The binder covers a mixed surface on a polyketide cyclase from Actinomycetes: a loop flanked by charged residues, a hydrophobic patch on the neighbouring strands, and helices bearing aromatic and charged side chains. It is an antibody Fv, numbered sequentially along each chain. Its residues are always marked heavy or light, and all others are the target's.

Target sequence: MTVLHTTFTLERTYPAAPERVFAAWSDPAAKARWFVPDGTHGLDFRVGGTETVDARGPDGTMLSVVSTYHDIVPDQRIVYSTTLSGGQALATVSVTTVELQEEGEGTRLVLTEQGTFLDGAEKPEWREQGTGDWLDRLGDALK

Starting design: VH: QVQLVQSGAEVKKPGASVKVSCKAFGYTFTDSLIHWVRQAPGQGLEWVGWIDPDDGETNYAQKFQGRVTMTRDTSISTAYMELSRLRSDDTAVYYCARLGSKTSDKSIWGQGTMVTVSS VL: DIQMTQSPSSVSASVGDRVTIACRASESFFSIFNWYQQRPGKAPQLLIYAADKLASGVPSRFSGSGSGTDFTLTINSLQPEDFATYYCQQYRFGIATFGGGTKLEIK

Folding the sequences together gives this model.
């Protein structure tokens, strides 16, 4: 039995105003297109609202990602917590902060995530790489 | 012991259908997905799809959507894959398998079923 | 769709050599990475699961590593039984994808 704790920070610059970057997060149809193009996605974007992603693992175990939104400052900041589970077993719990700052005619996004990783079910470096990949997909969707 | 045993080789003409069976031994059939993977002569592995034997849910690779149907009969612990409107490039060995997962090394492959499509 | 690039497509090596096989996926989020060995005329067998975990009965001369989109399989001190074809495989959101394969041949 093992527990690992991590913190990482990622930055991106997007050629879109903060309002447009924020809308890509807040609108369920928009977010589904860049965040989970192949999975089942649900989003209730409000403080106390939830976001869900569900998929079958290769053995039939349900992989479930559940986020809860804790703080939303329009066009500026989003704070949420997330659990990743497989077959009722909790793998990871994390807290993520997204900050948006106007930068010229575009936006500087800073994402910071703190995570607790249980029993080697998810590797922290995979989480950071994967988070970077979907921030890049967000950038593609904003072009 | 744990094994997957497949039906025998098939020779078909273009336009026909083929149905391959895969019988499970040594484990509870409904506890794991059955994947289907094919391999053309001299080529690599190509995923076709999976079936969940518990509820019959399926997921197919986009290439096979509309031509493949996967079913199962839980009373005899058997999964089936039917491929319709066969073409010569469907000639391959078809495997049923349990694949490796994040937390489990429980993987087993059937012996394969050669399907030959020729005029 | 997930694209898997596996290299090299073939390798000639001698018993005792060290071989490294690479695999790159186009997507990494919520993915599972496996390696399979296929001996001539046989069905594939699981070798490595979850990127770096050896399947039961696999000798310690095999190792997997990597993260995100870039993964490697390393075979130290090749044995005669290791001359086979190796496939990487990614599973993501209900879809499995295999790499093109690497054939390892005796020199």
């Amino acid at each position: 039995m093992t527990v690992l704790h991590t913190t990482f920070t990622l930055e991106r610059t997007y050629p879109a105003a903060p309002e447009r970057v924020f809308a890509a997060w807040s609108d369920p149809a928009a977010k589904a297109r860049w965040f989970v193009p192949d999975g089942t996605h649900g989003l209730d974007f409000r403080v106390g609202g939830t976001e869900t992603v569900d998929a079958r693992g290769p053995d039939g175990t349900m992989l479930s990602v559940v986020s809860t939104y804790h703080d939303i400052v329009p066009d500026q900041r989003i704070v949420y917590s997330t659990t990743l589970s497989g077959g009722q077993a909790l793998a990871t719990v994390s807290v993520t902060t997204v900050e948006l700052q106007e930068e010229g005619e575009g936006t500087r996004l800073v994402l910071t995530e703190q995570g607790t990783f249980l029993d080697g079910a998810e590797k922290p470096e995979w989480r950071e790489q994967g988070t970077g990949d979907w921030l890049d997909r967000l950038g593609d969707a904003l072009k | 012991q744990v094994q997957l045993v497949q039906s025998g080789a098939e020779v078909k003409k273009p336009g026909a259908s083929v149905k391959v069976s895969c019988k499970a031994f040594g484990y509870t059939f409904t506890d794991s997905l059955i994947h289907w993977v094919r391999q053309a002569p001299g080529q690599g592995l190509e995923w076709v799809g999976w079936i969940d034997p518990d509820d019959g849910e399926t997921n197919y690779a986009q290439k096979f959507q509309g031509r493949v149907t996967m079913t199962r009969d839980t009373s005899i612990s058997t999964a089936y894959m039917e491929l319709s409107r066969l073409r010569s490039d469907d000639t391959a060995v078809y495997y049923c398998a349990r694949l490796g997962s994040k937390t489990s090394d429980k993987s087993i492959w059937g012996q394969g079923t050669m399907v030959t499509v020729s005029s | 769709d997930i694209q898997m690039t596996q290299s090299p497509s073939s390798v000639s090596a001698s018993v005792g050599d060290r071989v490294t096989i690479a695999c790159r996926a186009s997507e990494s989020f919520f993915s599972i990475f496996n390696w399979y060995q296929q001996r001539p005329g046989k069905a594939p067998q699981l070798l490595i699961y979850a990127a770096d975990k050896l399947a039961s009965g696999v000798p310690s001369r095999f190792s997997g590593s990597g993260s995100g989109t870039d993964f490697t399989l390393t075979i130290n001190s090749l044995q005669p039984e290791d001359f086979a074809t190796y496939y990487c495989q990614q599973y993501r959101f209900g879809i499995a994808t295999f790499g093109g394969g690497t054939k390892l041949e005796i020199k």

All structures and binding effects here are model predictions, and experiments might show otherwise.

## Light S28T

Light S28 hydrogen-bonds to target D133. What does light S28T do by adding a methyl group?

Result: It is predicted to be neutral. The hydrogen bond gives way to glancing contacts, while light T69 meets target Q129. That bond seems dispensable, and the starting design stays.

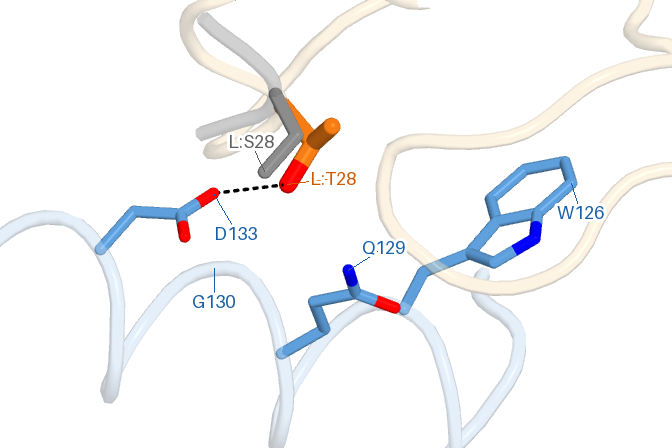
Light S28T near target W126, Q129, G130 and D133, with the old side chain gray, the new one orange and target residues blue. The close-ups each come from a single predicted structure, whose polar contacts are dashed; some don't hold up in repeat predictions, and the text doesn't count them.

## Heavy S32Y, light F29G

What if heavy S32Y adds a ring while light F29G removes one?

Result: The pair is predicted to destabilize the complex. Light F29 lay against target F35, G130 and W134, whereas heavy S32 only grazed D59. The variant cannot be placed reliably, so lost aromatic packing is only a plausible cause.

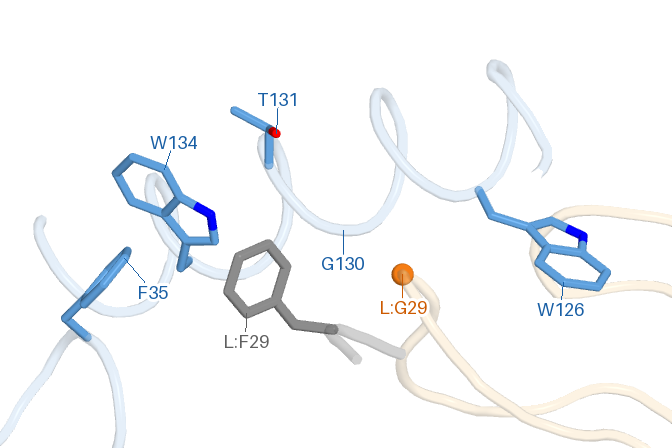
Light F29G with target F35, G130 and W134.

## Heavy S101Y and K102I, light Y91D

How do the CDR3 loops take heavy S101Y, heavy K102I and light Y91D?

Result: The predicted effect is strongly negative. All three original residues made hydrogen bonds: heavy S101 to target D59, heavy K102 to the A121 backbone, and light Y91 to the R56 and G57 backbone. These may be lost, but the new arrangement is uncertain.

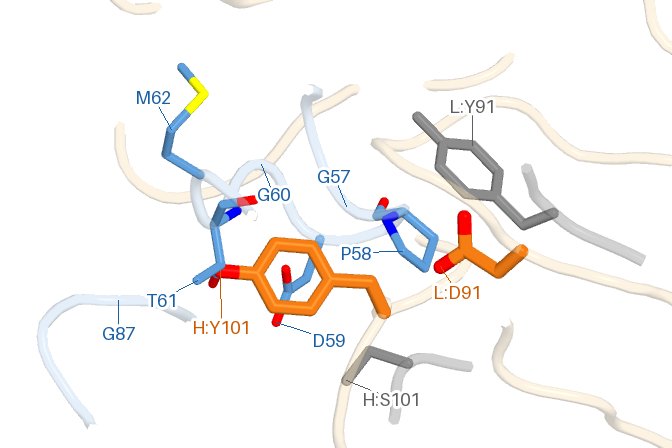
Heavy S101Y and light Y91D, laid onto the earlier pose, near target G57, P58 and D59.

## Heavy W50Q

Can an amide stand in for an indole, as in heavy W50Q?

Result: This replacement is predicted to be highly deleterious. The tryptophan rested against target R56, and aromatic faces suit arginine's flat, charged tip. Glutamine probably cannot supply that support, though no dependable structure confirms it.

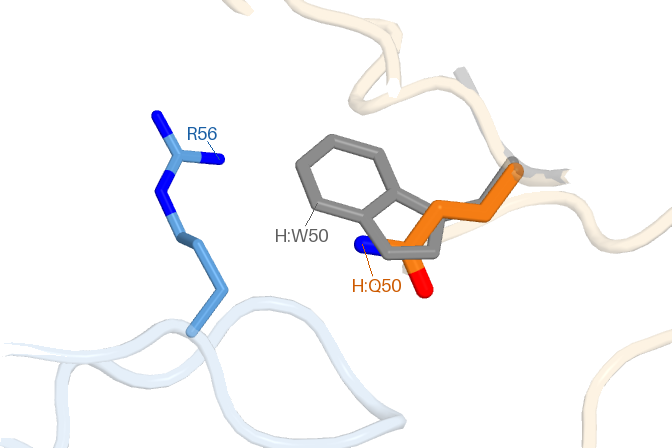
Heavy W50Q, laid onto the earlier pose, beside target R56.

## Light F30L and A50L

What follows from two new leucines, light F30L and light A50L?

Result: The predicted effect is neutral, and neither is kept. Light L30 covers target V65 and L84 as phenylalanine did, suggesting that an aliphatic group suffices. Light A50 only brushed W126, and its replacement finds no lasting contact.

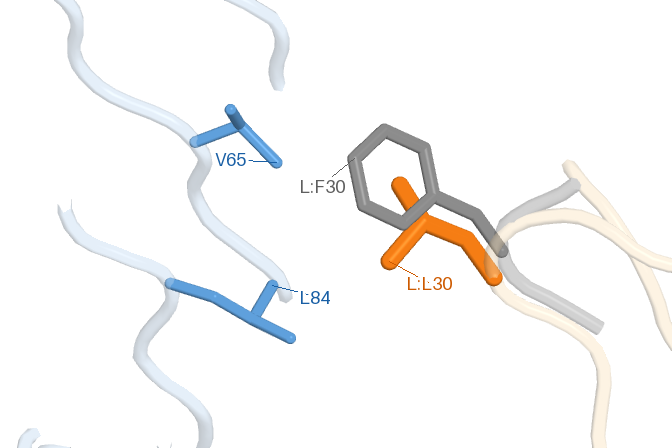
Light F30L with target V65 and L84.

## Light Y91F, G94D and A96L

How does CDR-L3 fare with light Y91F, G94D and A96L?

Result: The variant is predicted to be deleterious. Its binding geometry is unresolved. Phenylalanine lacks the hydroxyl with which light Y91 can bond to the target backbone, but the other replacements, at positions that had little or no contact, could also contribute.

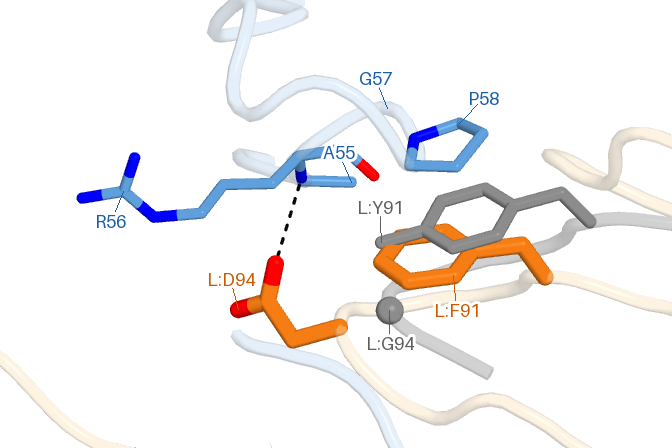
Light Y91F and G94D near target A55, R56, G57 and P58.

## Heavy L33A

What happens when heavy L33A shortens a CDR-H1 side chain?

Result: The predicted effect is negative. Leucine covered target P58, D59 and G60. Alanine is presumably too short to do so, although its placement is uncertain.

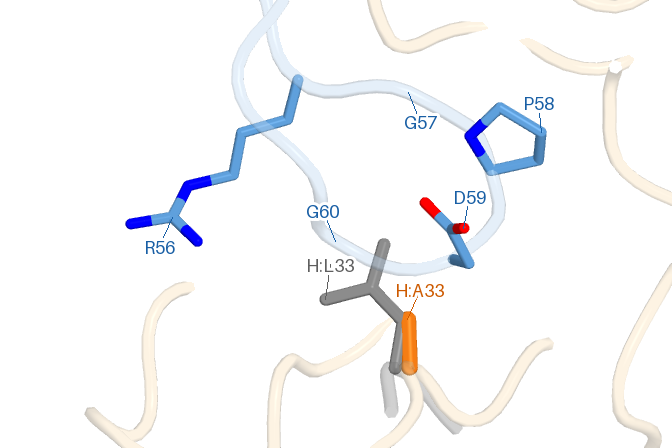
Heavy L33A beside target P58, D59 and G60.

## Light I32F

Light I32 sits against target P58. How does a ring fare there, through light I32F?

Result: It is predicted to stabilize the complex. Phenylalanine retains P58 and reaches G57 and L63, apparently filling space between loop and strand. That seems to outweigh the loss of the light S28 hydrogen bond and some light F29 packing. This becomes the best design so far.

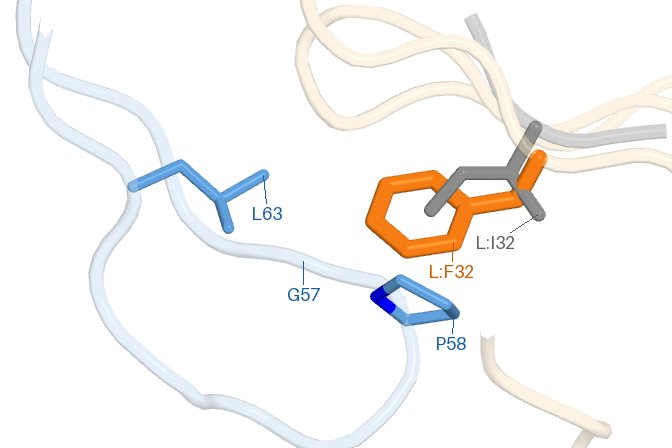
Light I32F with target G57, P58 and L63.

## Heavy K102W, light F29W and F30L

On that background, what do heavy K102W, light F29W and light F30L bring?

Result: The predicted effect is positive, and all three carry forward. Heavy W102 lies against target L84 and A121, where lysine only skimmed the surface. Light W29 keeps F35 and adds V36, V65 and G130, while light L30 draws back to V65 and L84. Broader hydrophobic coverage by the tryptophans is a likely reason, though neither is tested alone.

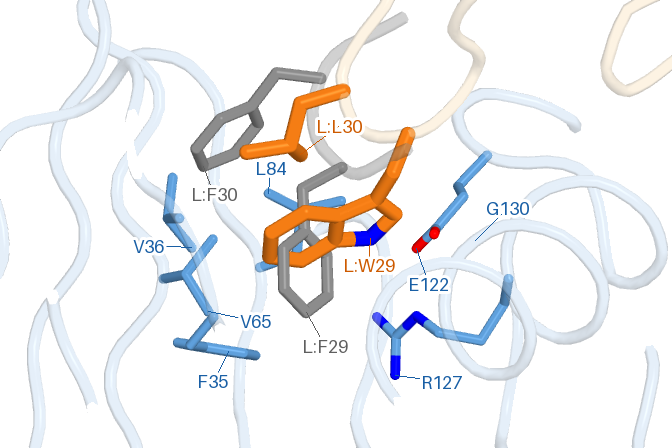
Light F29W and F30L among target F35, V36, V65 and L84.

## Heavy W102I, light S28N and F32T

What about heavy W102I together with light S28N and light F32T?

Result: The combination is predicted to destabilize the complex. Heavy I102 loses target L84, and light T32 keeps only P58. Light N28 gains W126, which apparently cannot offset the reduced reach of the other two.

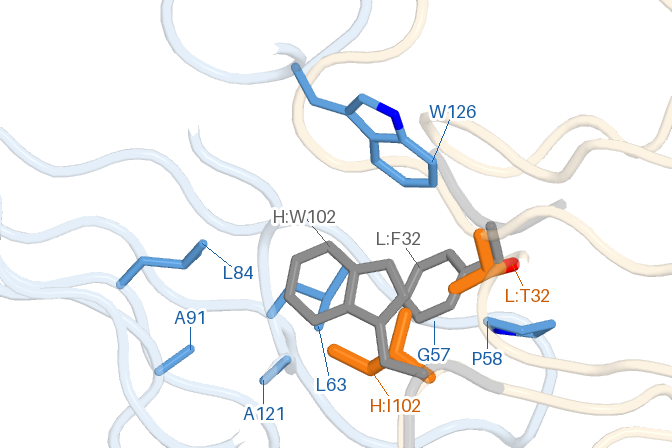
Heavy W102I and light F32T near target P58, L63, L84 and A121.

## Light W29K

How does a flexible, charged side chain fare in light W29K?

Result: It is predicted to be deleterious. Lysine keeps target G130 but gives up F35, V36 and V65. This single replacement suggests that the nonpolar patch prefers a broad hydrophobic partner.

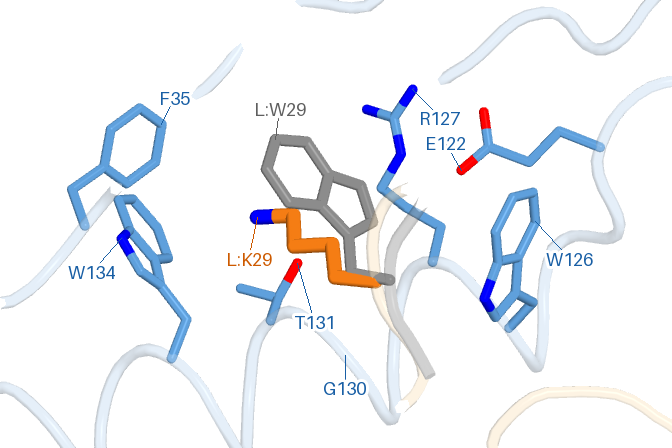
Light W29K with target F35, E122, G130 and W134.

## Heavy L33F and G100V

What does extra bulk beside the target loop do, through heavy L33F and G100V?

Result: The pair is predicted to be beneficial, giving a new best design so far. Heavy F33 keeps target R56, D59 and G60 but loses P58, which heavy V100, like the glycine, merely grazes. Light W29 gains a hydrogen bond to E122, while heavy W50 and heavy D55 lose contact with R56. These contacts do not readily explain the gain.

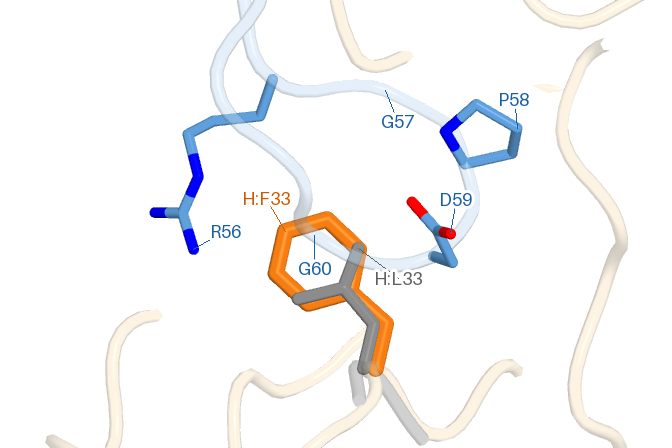
Heavy L33F along target R56 to G60.

## Heavy F33L, V100P and S107D

What if heavy F33L restores leucine alongside heavy V100P and S107D?

Result: The variant is predicted to be neutral and is not kept. Heavy L33 regains target P58, heavy P100 scarcely reaches it, and heavy position 107 still has no steady partner. Phenylalanine therefore seems unnecessary in this combination.

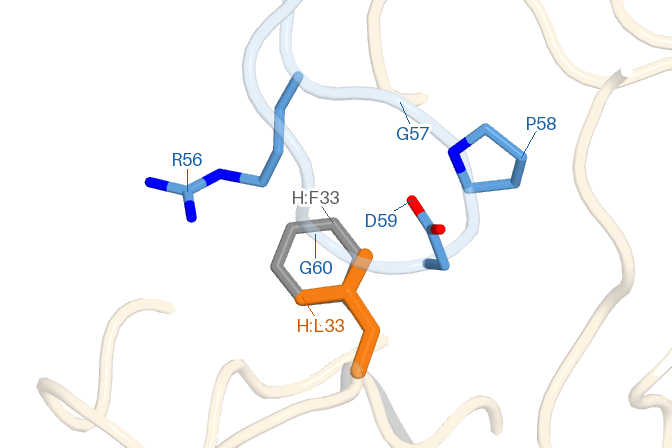
Heavy F33L along target R56 to G60.

## Heavy H35V and L99K, light Y91W

How does the same loop receive heavy H35V, heavy L99K and light Y91W?

Result: They are predicted to destabilize the complex greatly. Heavy V35 loses histidine's hydrogen bond to the target P58 backbone. Heavy K99 forms new backbone bonds to G57 and P58, and light W91 keeps tyrosine's bonds but loses its R56 packing. Burying a lysine's charge may cost more than its bonds repay, though the causes cannot be separated.

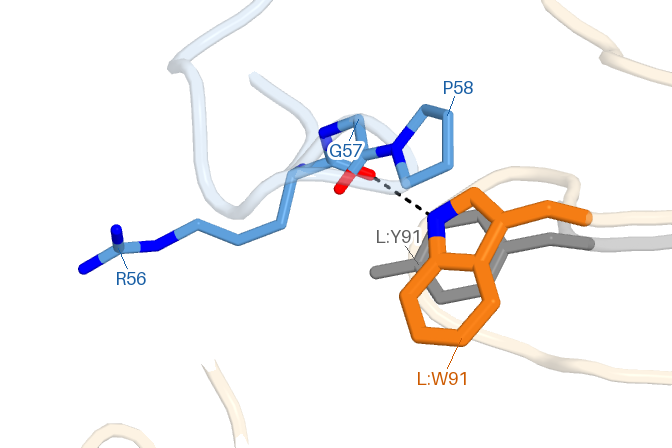
Light Y91W with target R56, G57 and P58.

## Heavy L99G, light W29F and L30F

What happens when light W29F and L30F restore two phenylalanines, together with heavy L99G?

Result: The predicted effect is negative. Light F29 touches target F35 and V36 but lacks tryptophan's V65 and W134 contacts and its E122 hydrogen bond. Light F30 spreads along the strands yet leaves L84. Heavy position 99 remains marginal to the interface, although glycine might loosen CDR-H3.

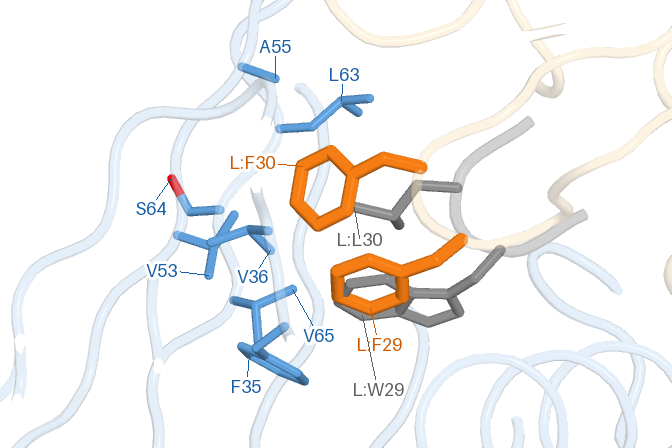
Light W29F and L30F among target F35, V36, V53, L63 and V65.

## Light Y91F and F93G

What comes of removing a hydroxyl and a ring, through light Y91F and F93G?

Result: The pair is predicted to be deleterious. Light F91 still meets target G57 and P58, but its backbone hydrogen bonds are gone. Light G93 abandons the surface formed by V36, G39, V53 and A55 and hardly reaches D38. Either loss could be responsible.

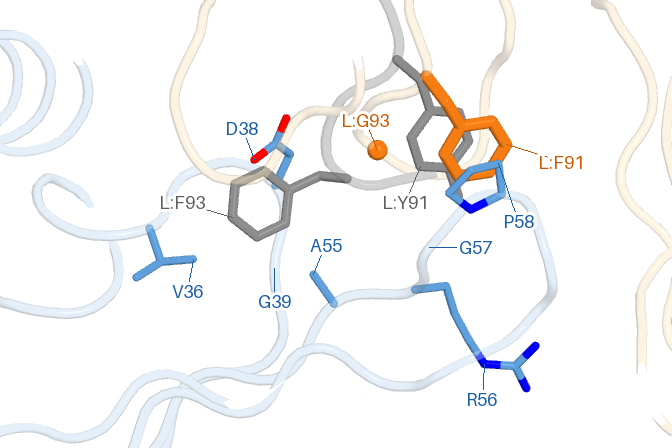
Light Y91F and F93G near target V36, D38, R56 and G57.

## Heavy H35F, light S31A

How does the complex respond to two less polar residues, heavy H35F and light S31A?

Result: They are predicted to destabilize it. Heavy F35 leans on target P58 without histidine's hydrogen bond, and heavy F33 loses its hold on D59. Light A31 gives up only a faint W126 contact, so the heavy replacement is the likelier cause.

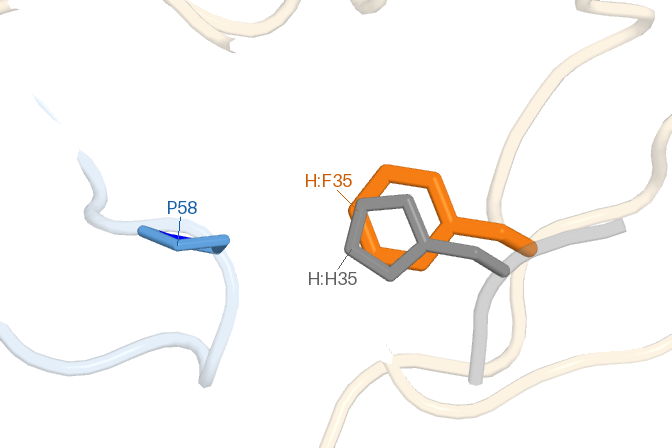
Heavy H35F beside target P58.

## What the target wants

The overall best is the variant that adds heavy L33F and G100V to heavy K102W and light F29W, F30L and I32F. Together these replacements are predicted to stabilize the complex greatly relative to the start, and the interface is modelled with confidence.

Final design: VH: QVQLVQSGAEVKKPGASVKVSCKAFGYTFTDSFIHWVRQAPGQGLEWVGWIDPDDGETNYAQKFQGRVTMTRDTSISTAYMELSRLRSDDTAVYYCARLVSWTSDKSIWGQGTMVTVSS VL: DIQMTQSPSSVSASVGDRVTIACRASESWLSFFNWYQQRPGKAPQLLIYAADKLASGVPSRFSGSGSGTDFTLTINSLQPEDFATYYCQQYRFGIATFGGGTKLEIK

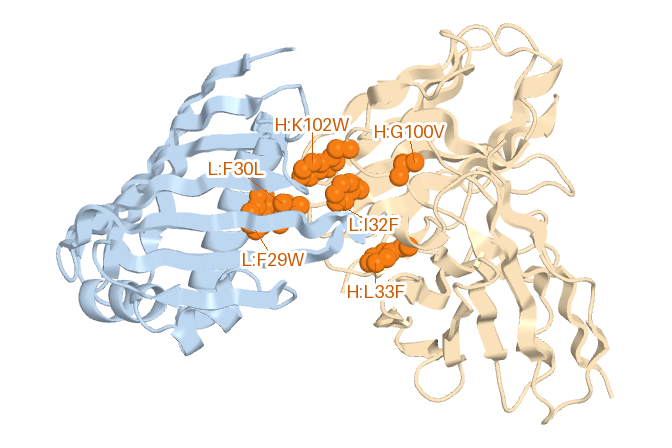
The final complex, with the target pale blue, the binder pale orange and side chains that differ from the start as orange spheres.

Around target R56 to G60, the predictions favor hydrophobic cover combined with hydrogen bonds to the backbone. That means phenylalanine at light 32, leucine or phenylalanine at heavy 33, and the donors heavy H35 and light Y91. Heavy D52 and heavy E57 pair with target R56. Heavy W50 is worth retaining, although its R56 contact comes and goes.

On the hydrophobic patch, the predictions favor large aromatics: tryptophan at light 29 and heavy 102, and phenylalanine at light 93, with leucine sufficient at light 30. They disfavor shrinking these aromatics, placing lysine at light 29, or removing the donors that bond to the loop. The evidence is most direct for light 29 and 32 and heavy 33 and 50, each replaced alone, while the other preferences are inferred from combined replacements or modelled contacts.